# Shaping a minibinder against ribonuclease VapC

An arginine on one helix of the bacterial ribonuclease VapC offers a binder two kinds of contact: a charged tip for salt bridges and a long stem for nonpolar packing. The starting design, a 71-residue helical minibinder, uses both. All structures and outcomes here are computed rather than measured, so real binding may differ.

Target sequence: MAALVDTNVLVYRFDMRFPEKQRLATALLRSGIANDDLRVSHQAIVEFVAAVSRAAPGGQPILPASDARIEAEEMLAQFTVLYPTEALLRTALRGAAAYRLSWFDAHMWAYAEHYGLDELLSEDFQHGRRYGSVMARNPFA

Starting design: VLTDDEGFDRRRAIRDLIPAPLRPFLKNIFLPLQNAALRAIDALGGASEEEKQARKREVKVFFLDAQDYVN

That arginine, target Arg30, pairs with binder Asp4 and Asp65 and lies against binder Val61 and Leu64. Elsewhere, the binder's second and third helices face an acidic stretch that includes target Asp67, Glu71 and Glu74. Each variant is made from the best design so far and compared with it.

## Helix 3 and the surface around target Arg30

The first variant, Arg57Glu/Asp68Ala, is expected to reduce affinity sharply. Binder Arg57 had donated a hydrogen bond to the backbone of target Ala34 and rested against target Asp36, while binder Asp68 only grazed the target. A glutamate cannot donate that bond and may repel the aspartate, but the variant cannot be placed reliably, so this remains an inference.

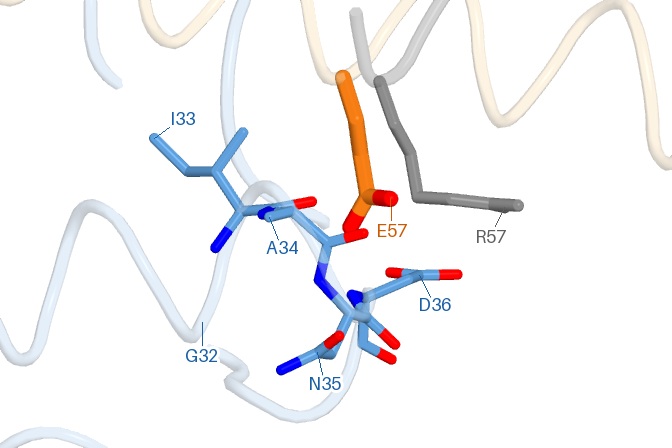
Arg57Glu laid onto the earlier pose near target Ala34 and Asp36, with the old side chain gray, the new one orange and target residues blue. Each close-up shows one of several predicted models, with close polar atoms joined by dashes; some don't hold up in repeat predictions, and the text doesn't count them.

With Leu64Phe, the modelled interface improves. Leucine touched target Arg13, Arg30 and Ile33. Phenylalanine keeps these contacts and the backbone hydrogen bond to Arg13, and also reaches target Thr26, Leu29 and Gln78. The larger ring seems to fill this pocket more completely. Binder Asp68 also gains a salt bridge to target Arg13, and Phe64 is carried forward.

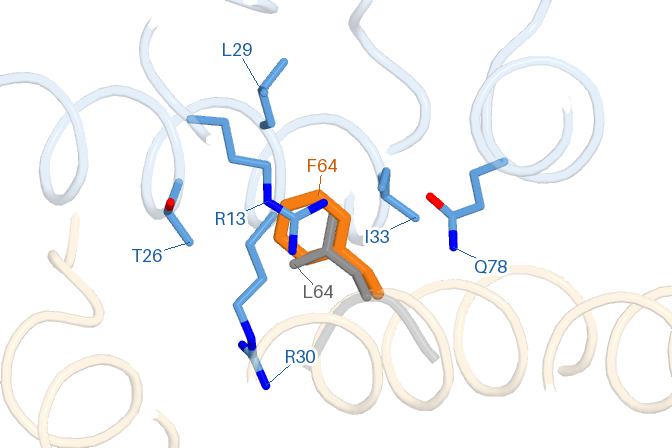
Leu64Phe among target Arg13, Thr26, Leu29, Arg30, Ile33 and Gln78.

Asp9Tyr/Arg15Met/Leu38Tyr/Asp65Pro is predicted to impair binding severely, and no dependable pose emerges. Binder Asp9 and Asp65 had formed salt bridges with target Arg23 and Arg30, whereas the other two positions had little or no contact. Losing those pairs may matter, and proline may distort helix 3, but the causes cannot be separated.

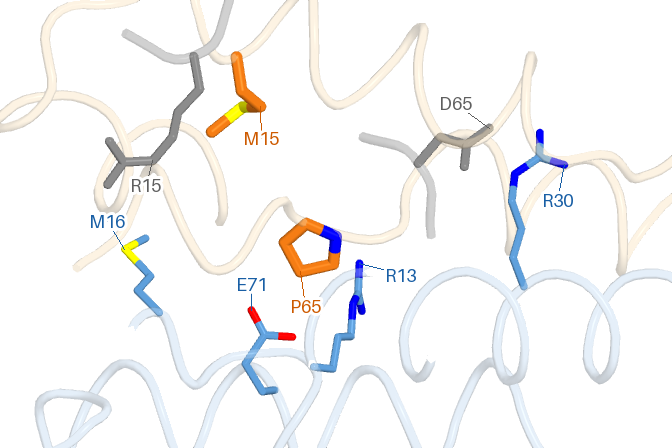
Asp65Pro and Arg15Met laid onto the earlier pose, with target Arg13, Met16, Arg30 and Glu71.

Predicted affinity is higher for Pro24Ala/Asn28Pro/Phe30Arg/Asp65Leu. Binder Phe30 only brushed target Glu74, but the new arginine forms salt bridges with both Glu71 and Glu74. Binder Leu65 gives up a salt bridge to target Arg30 while still lying against it, and positions 24 and 28 remain peripheral. Matching the acidic stretch with a positive charge is a plausible source of the gain, though it is not isolated. All four substitutions are kept.

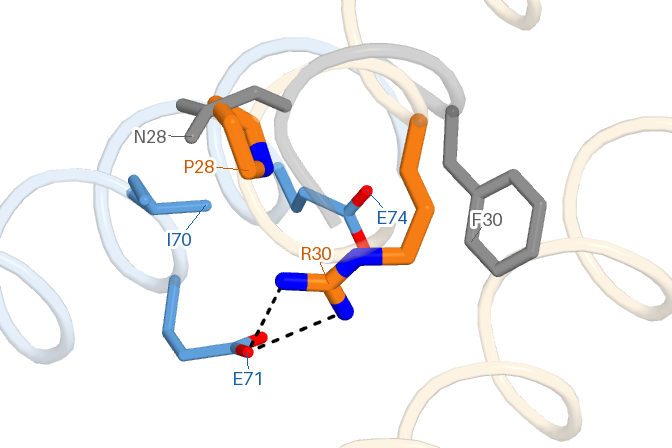
Phe30Arg and Asn28Pro beside target Ile70, Glu71 and Glu74.

Leu38Val/Phe64Ala makes the modelled interface deteriorate badly. Alanine's methyl group scarcely reaches the pocket that the ring occupied, while binder position 38 loses only a glancing contact with target Ala77. The emptied pocket is the likelier cause.

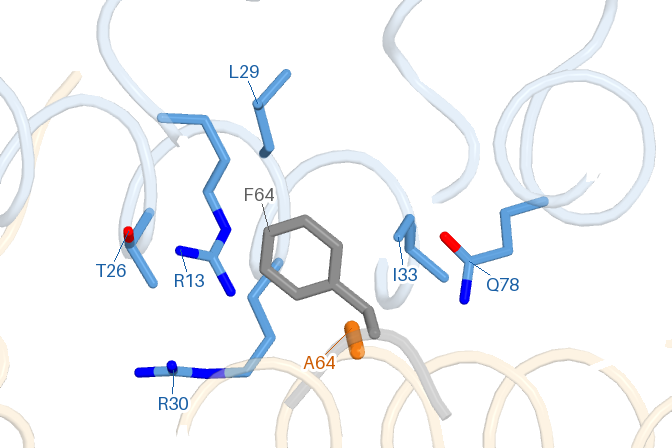
Phe64Ala among target Arg13, Thr26, Leu29, Arg30 and Ile33.

## Helix 1 and target Arg23

Phe8Ser/Asp68Ile is expected to hurt a great deal. Binder Phe8 lay across target Gln22, Arg23 and Thr26, and binder Asp68 paired with target Arg13. Neither replacement holds a steady contact, and the salt bridge from binder Asp9 to target Arg23 also disappears. Either substitution could account for the loss.

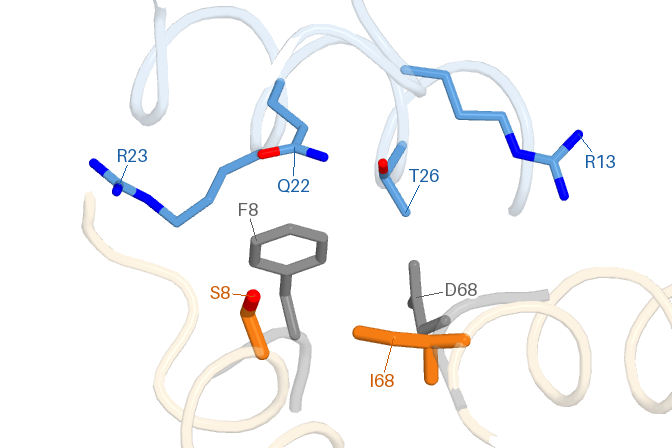
Phe8Ser and Asp68Ile with target Arg13, Gln22, Arg23 and Thr26.

For Asp5Leu/Arg11Glu, predicted affinity is much lower. Binder Leu5 still touches target Arg23 but cannot form the salt bridge that aspartate made. Replacing binder Arg11 removes a positive charge near target Arg30, yet the glutamate finds no partner. Relieving a repulsion apparently does not make up for the other changes.

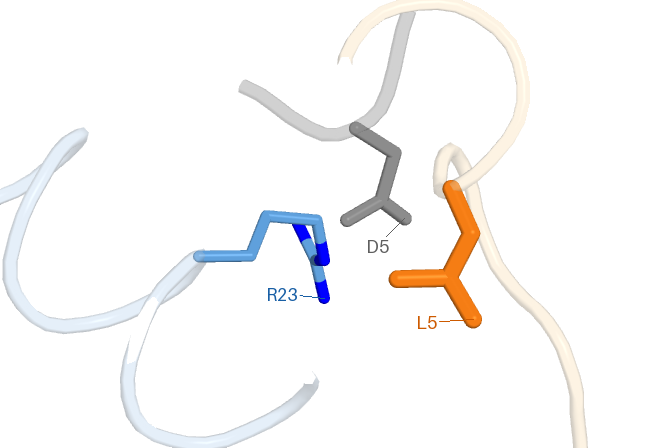
Asp5Leu beside target Arg23.

## Helix 2 and the acidic stretch

Arg30Phe/Asn35Ser/Phe64Leu/Leu65Asp, which restores three starting residues, is expected to reduce affinity. Binder Asp65 regains its salt bridge to target Arg30, but binder position 30 loses both glutamate partners, and Leu64 falls short of target Thr26 and Leu29. Binder position 35 had little contact to lose. The result agrees with the earlier gain from Phe64.

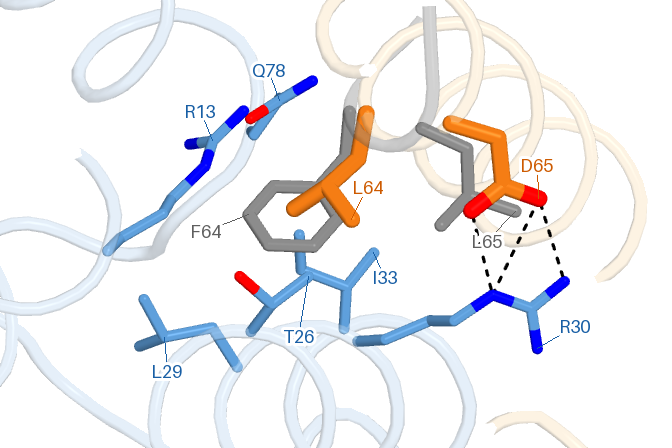
Phe64Leu and Leu65Asp with target Arg13, Thr26, Leu29, Arg30 and Ile33.

With Pro28Trp/Gln34Leu, the modelled interface deteriorates. The tryptophan finds no lasting contact, and binder position 34 trades a hydrogen bond to target Gln78 for packing against target Glu74. A nonpolar side chain is probably a poor neighbour for that carboxylate.

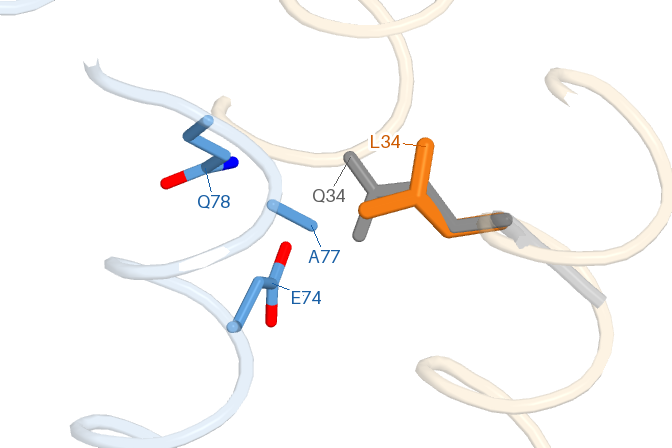
Gln34Leu near target Glu74, Ala77 and Gln78.

Ile29Leu leaves predicted affinity essentially unchanged. Neither side chain engages the target, and the two are alike in size and character. The best design so far retains Ile29.

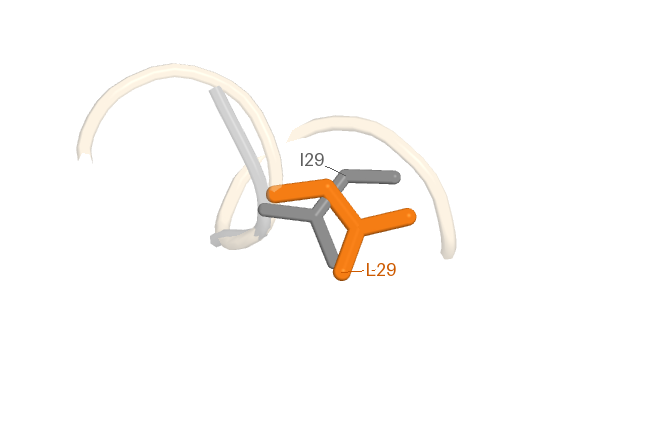
Ile29Leu, with no target residue close enough to be drawn.

## Along helix 3 and its flanks

Lys60Asp is predicted to impair binding greatly. Binder Lys60 rested against target Ile33 and Gln78, and aspartate holds neither contact. The pose shifts, and binder Gln34 loses its hydrogen bond to Gln78. This single substitution shows that the position matters in the model, though lysine's length, its charge or both could be responsible.

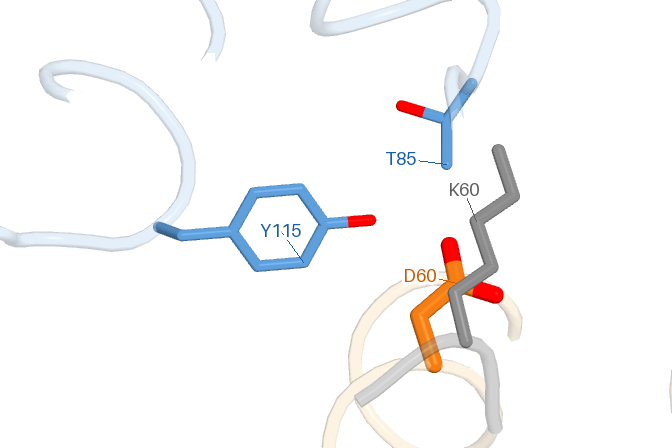
Lys60Asp with the old binder laid onto the new pose, near target Thr85 and Tyr115.

Val61Ile/Gln67Lys is expected to hurt. Binder Ile61 touches target Ile33 and Ala34 just as valine did. Binder Gln67 had hydrogen bonds to target Arg13, Glu71, Glu74 and Gln78; lysine forms salt bridges with the glutamates but brings its charge close to Arg13. A neutral amide, able to both donate and accept hydrogen bonds, may better suit a spot between opposite charges.

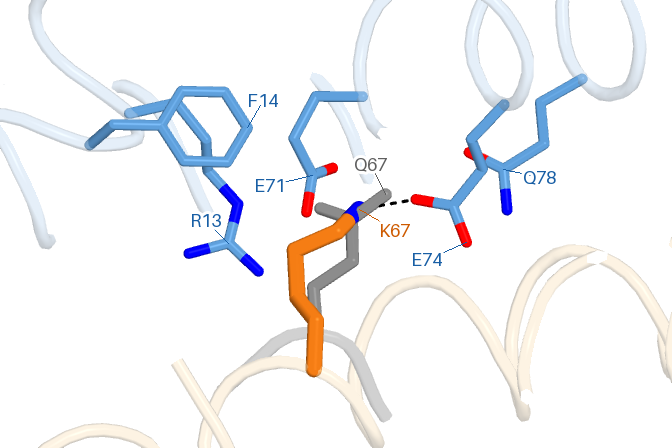
Gln67Lys among target Arg13, Phe14, Glu71, Glu74 and Gln78.

Gly7Ala/Val70Thr is expected to enhance affinity, and both substitutions are carried forward. Neither position has a steady target contact before or after, so direct contacts do not explain the gain. Alanine may steady helix 1, since it favors helices more than glycine does. Elsewhere, binder Lys27 picks up target Ile70, and binder Arg11 no longer sits close to target Arg30.

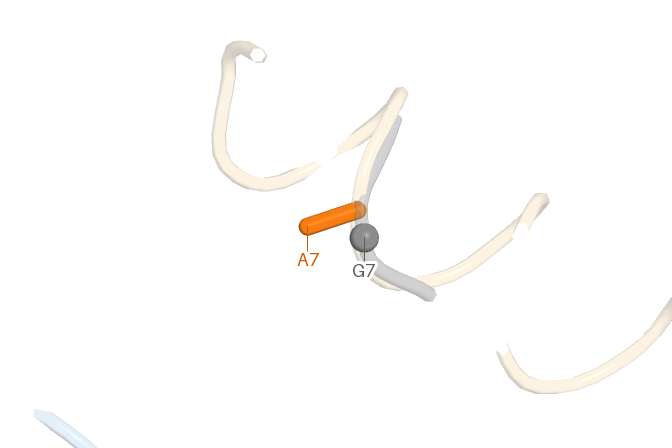
Gly7Ala, with no target residue near enough to be shown.

With Arg30Met/Arg57Ala/Leu65Tyr/Gln67Phe, predicted affinity is far lower. Binder Met30 loses the salt bridges to target Glu71 and Glu74, and Ala57 loses the hydrogen bond to target Ala34. Binder Phe67 replaces a hydrogen bond network with packing against target Ile70 and Glu74. A new hydrogen bond from binder Tyr65 to target Arg30 seems too little to offset these polar losses.

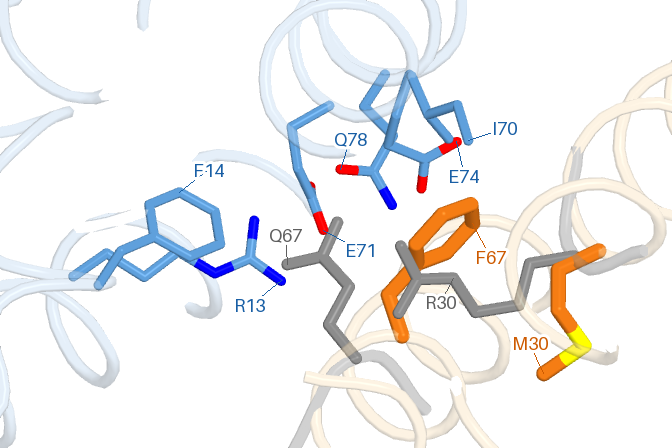
Gln67Phe and Arg30Met with target Arg13, Ile70, Glu71 and Glu74.

Asp4Ser/Arg30Gln/Val61Ala/Asp68Thr causes the modelled interface to deteriorate markedly. Binder Ala61 still touches target Ala34 but no longer reaches target Arg30 or Ile33, and binder Ser4 loses target Ala27. The neutral residues at binder positions 30 and 68 give up salt bridges to the glutamates and to target Arg13. Packing and charge pairing are lost together, so neither can be singled out.

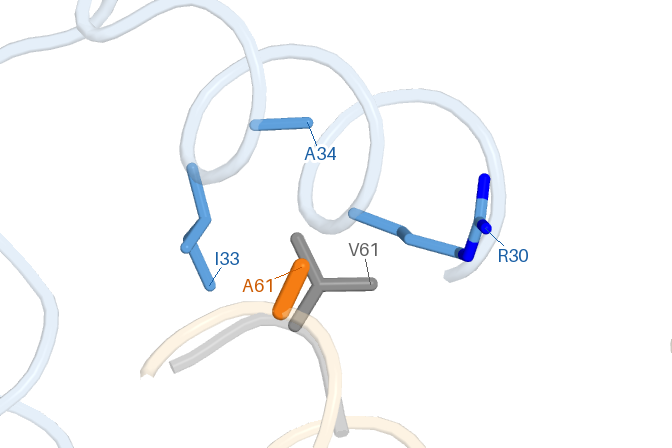
Val61Ala beside target Arg30, Ile33 and Ala34.

## The pocket by target Leu29 and Ile33

Phe8Tyr/Gln34His/Phe64Trp/Gln67Tyr is expected to reduce affinity substantially. Binder Tyr8, His34 and Trp64 form hydrogen bonds to target Gln22, Glu74 and the Thr26 backbone, respectively. However, binder Tyr67 loses glutamine's hydrogen bonds to target Arg13, Glu71 and Glu74, and binder Asn71 loses its bond to Glu71. New contacts from bulkier residues may not repay the loss of an existing network.

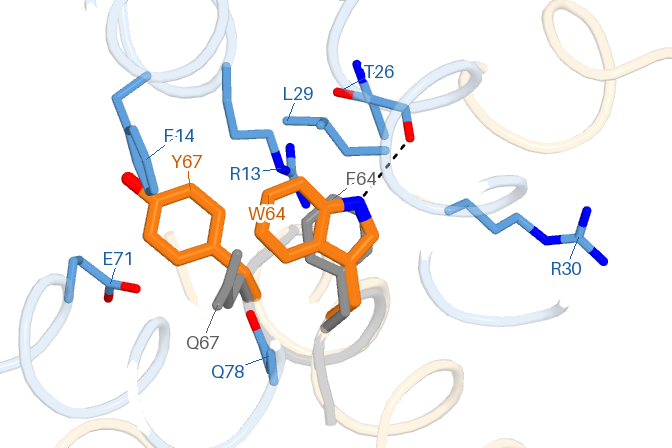
Phe64Trp and Gln67Tyr with target Arg13, Phe14, Thr26, Leu29 and Glu71.

Phe64Trp alone is predicted to impair binding, though less severely. Tryptophan keeps most of phenylalanine's contacts, reaches target Phe79 and bonds to the backbone of target Thr26. These contacts do not explain the decline, but the larger ring may fit less comfortably. The milder outcome suggests that the other substitutions added to the previous variant's loss.

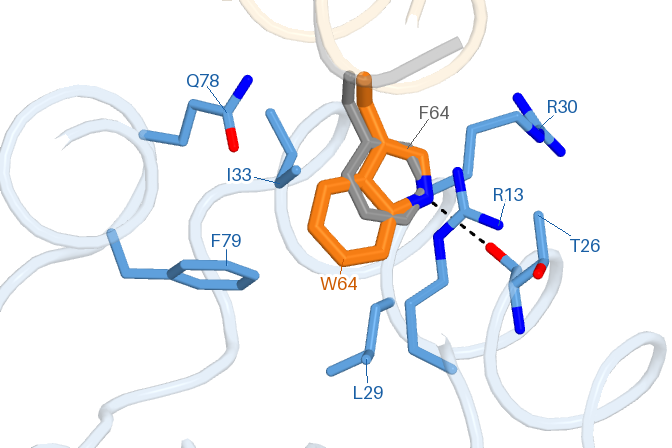
Phe64Trp among target Arg13, Thr26, Leu29, Arg30, Ile33 and Phe79.

Phe64Glu is expected to hurt severely, and the model finds no convincing placement for the binder. The ring had nestled against target Leu29 and Ile33, and burying a carboxylate there would probably be costly, even with arginines nearby.

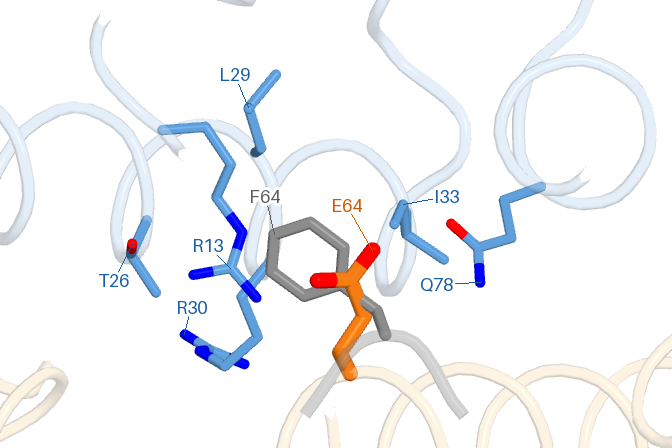
Phe64Glu laid onto the earlier pose among target Arg13, Leu29, Arg30 and Ile33.

## The whole interface

The best design overall carries Gly7Ala/Pro24Ala/Asn28Pro/Phe30Arg/Leu64Phe/Asp65Leu/Val70Thr. Its predicted affinity is far higher than that of the starting design, and its interface is modelled with confidence.

Final design: VLTDDEAFDRRRAIRDLIPAPLRAFLKPIRLPLQNAALRAIDALGGASEEEKQARKREVKVFFFLAQDYTN

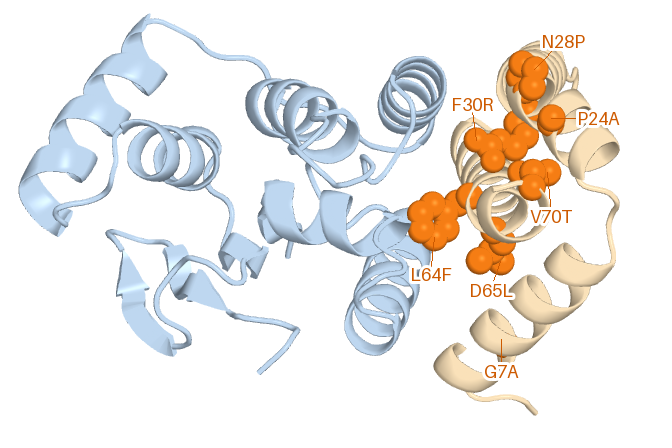
The final complex, with the target pale blue, the binder pale orange and the side chains that differ from the start as orange spheres.

The predictions most clearly favor phenylalanine at binder position 64, in the pocket formed by target Arg13, Thr26, Leu29, Arg30 and Ile33. Leucine and tryptophan both do less well there, and glutamate does far worse. They also strongly prefer lysine to aspartate at binder position 60, beside target Gln78.

The other preferences come from combined substitutions and are less certain. The predictions favor binder Arg30 facing target Glu71 and Glu74, and binder Gln67 linking those glutamates to target Arg13. They favor aspartates at binder positions 5 and 9 near target Arg23, and at 68 near target Arg13. Binder Phe8 and Val61 supply packing, while Gln34 and Arg57 supply hydrogen bonds. The changes to avoid, by these predictions, are shrinking the packing residues, putting proline into helix 3, and trading well-matched polar side chains for hydrophobic bulk.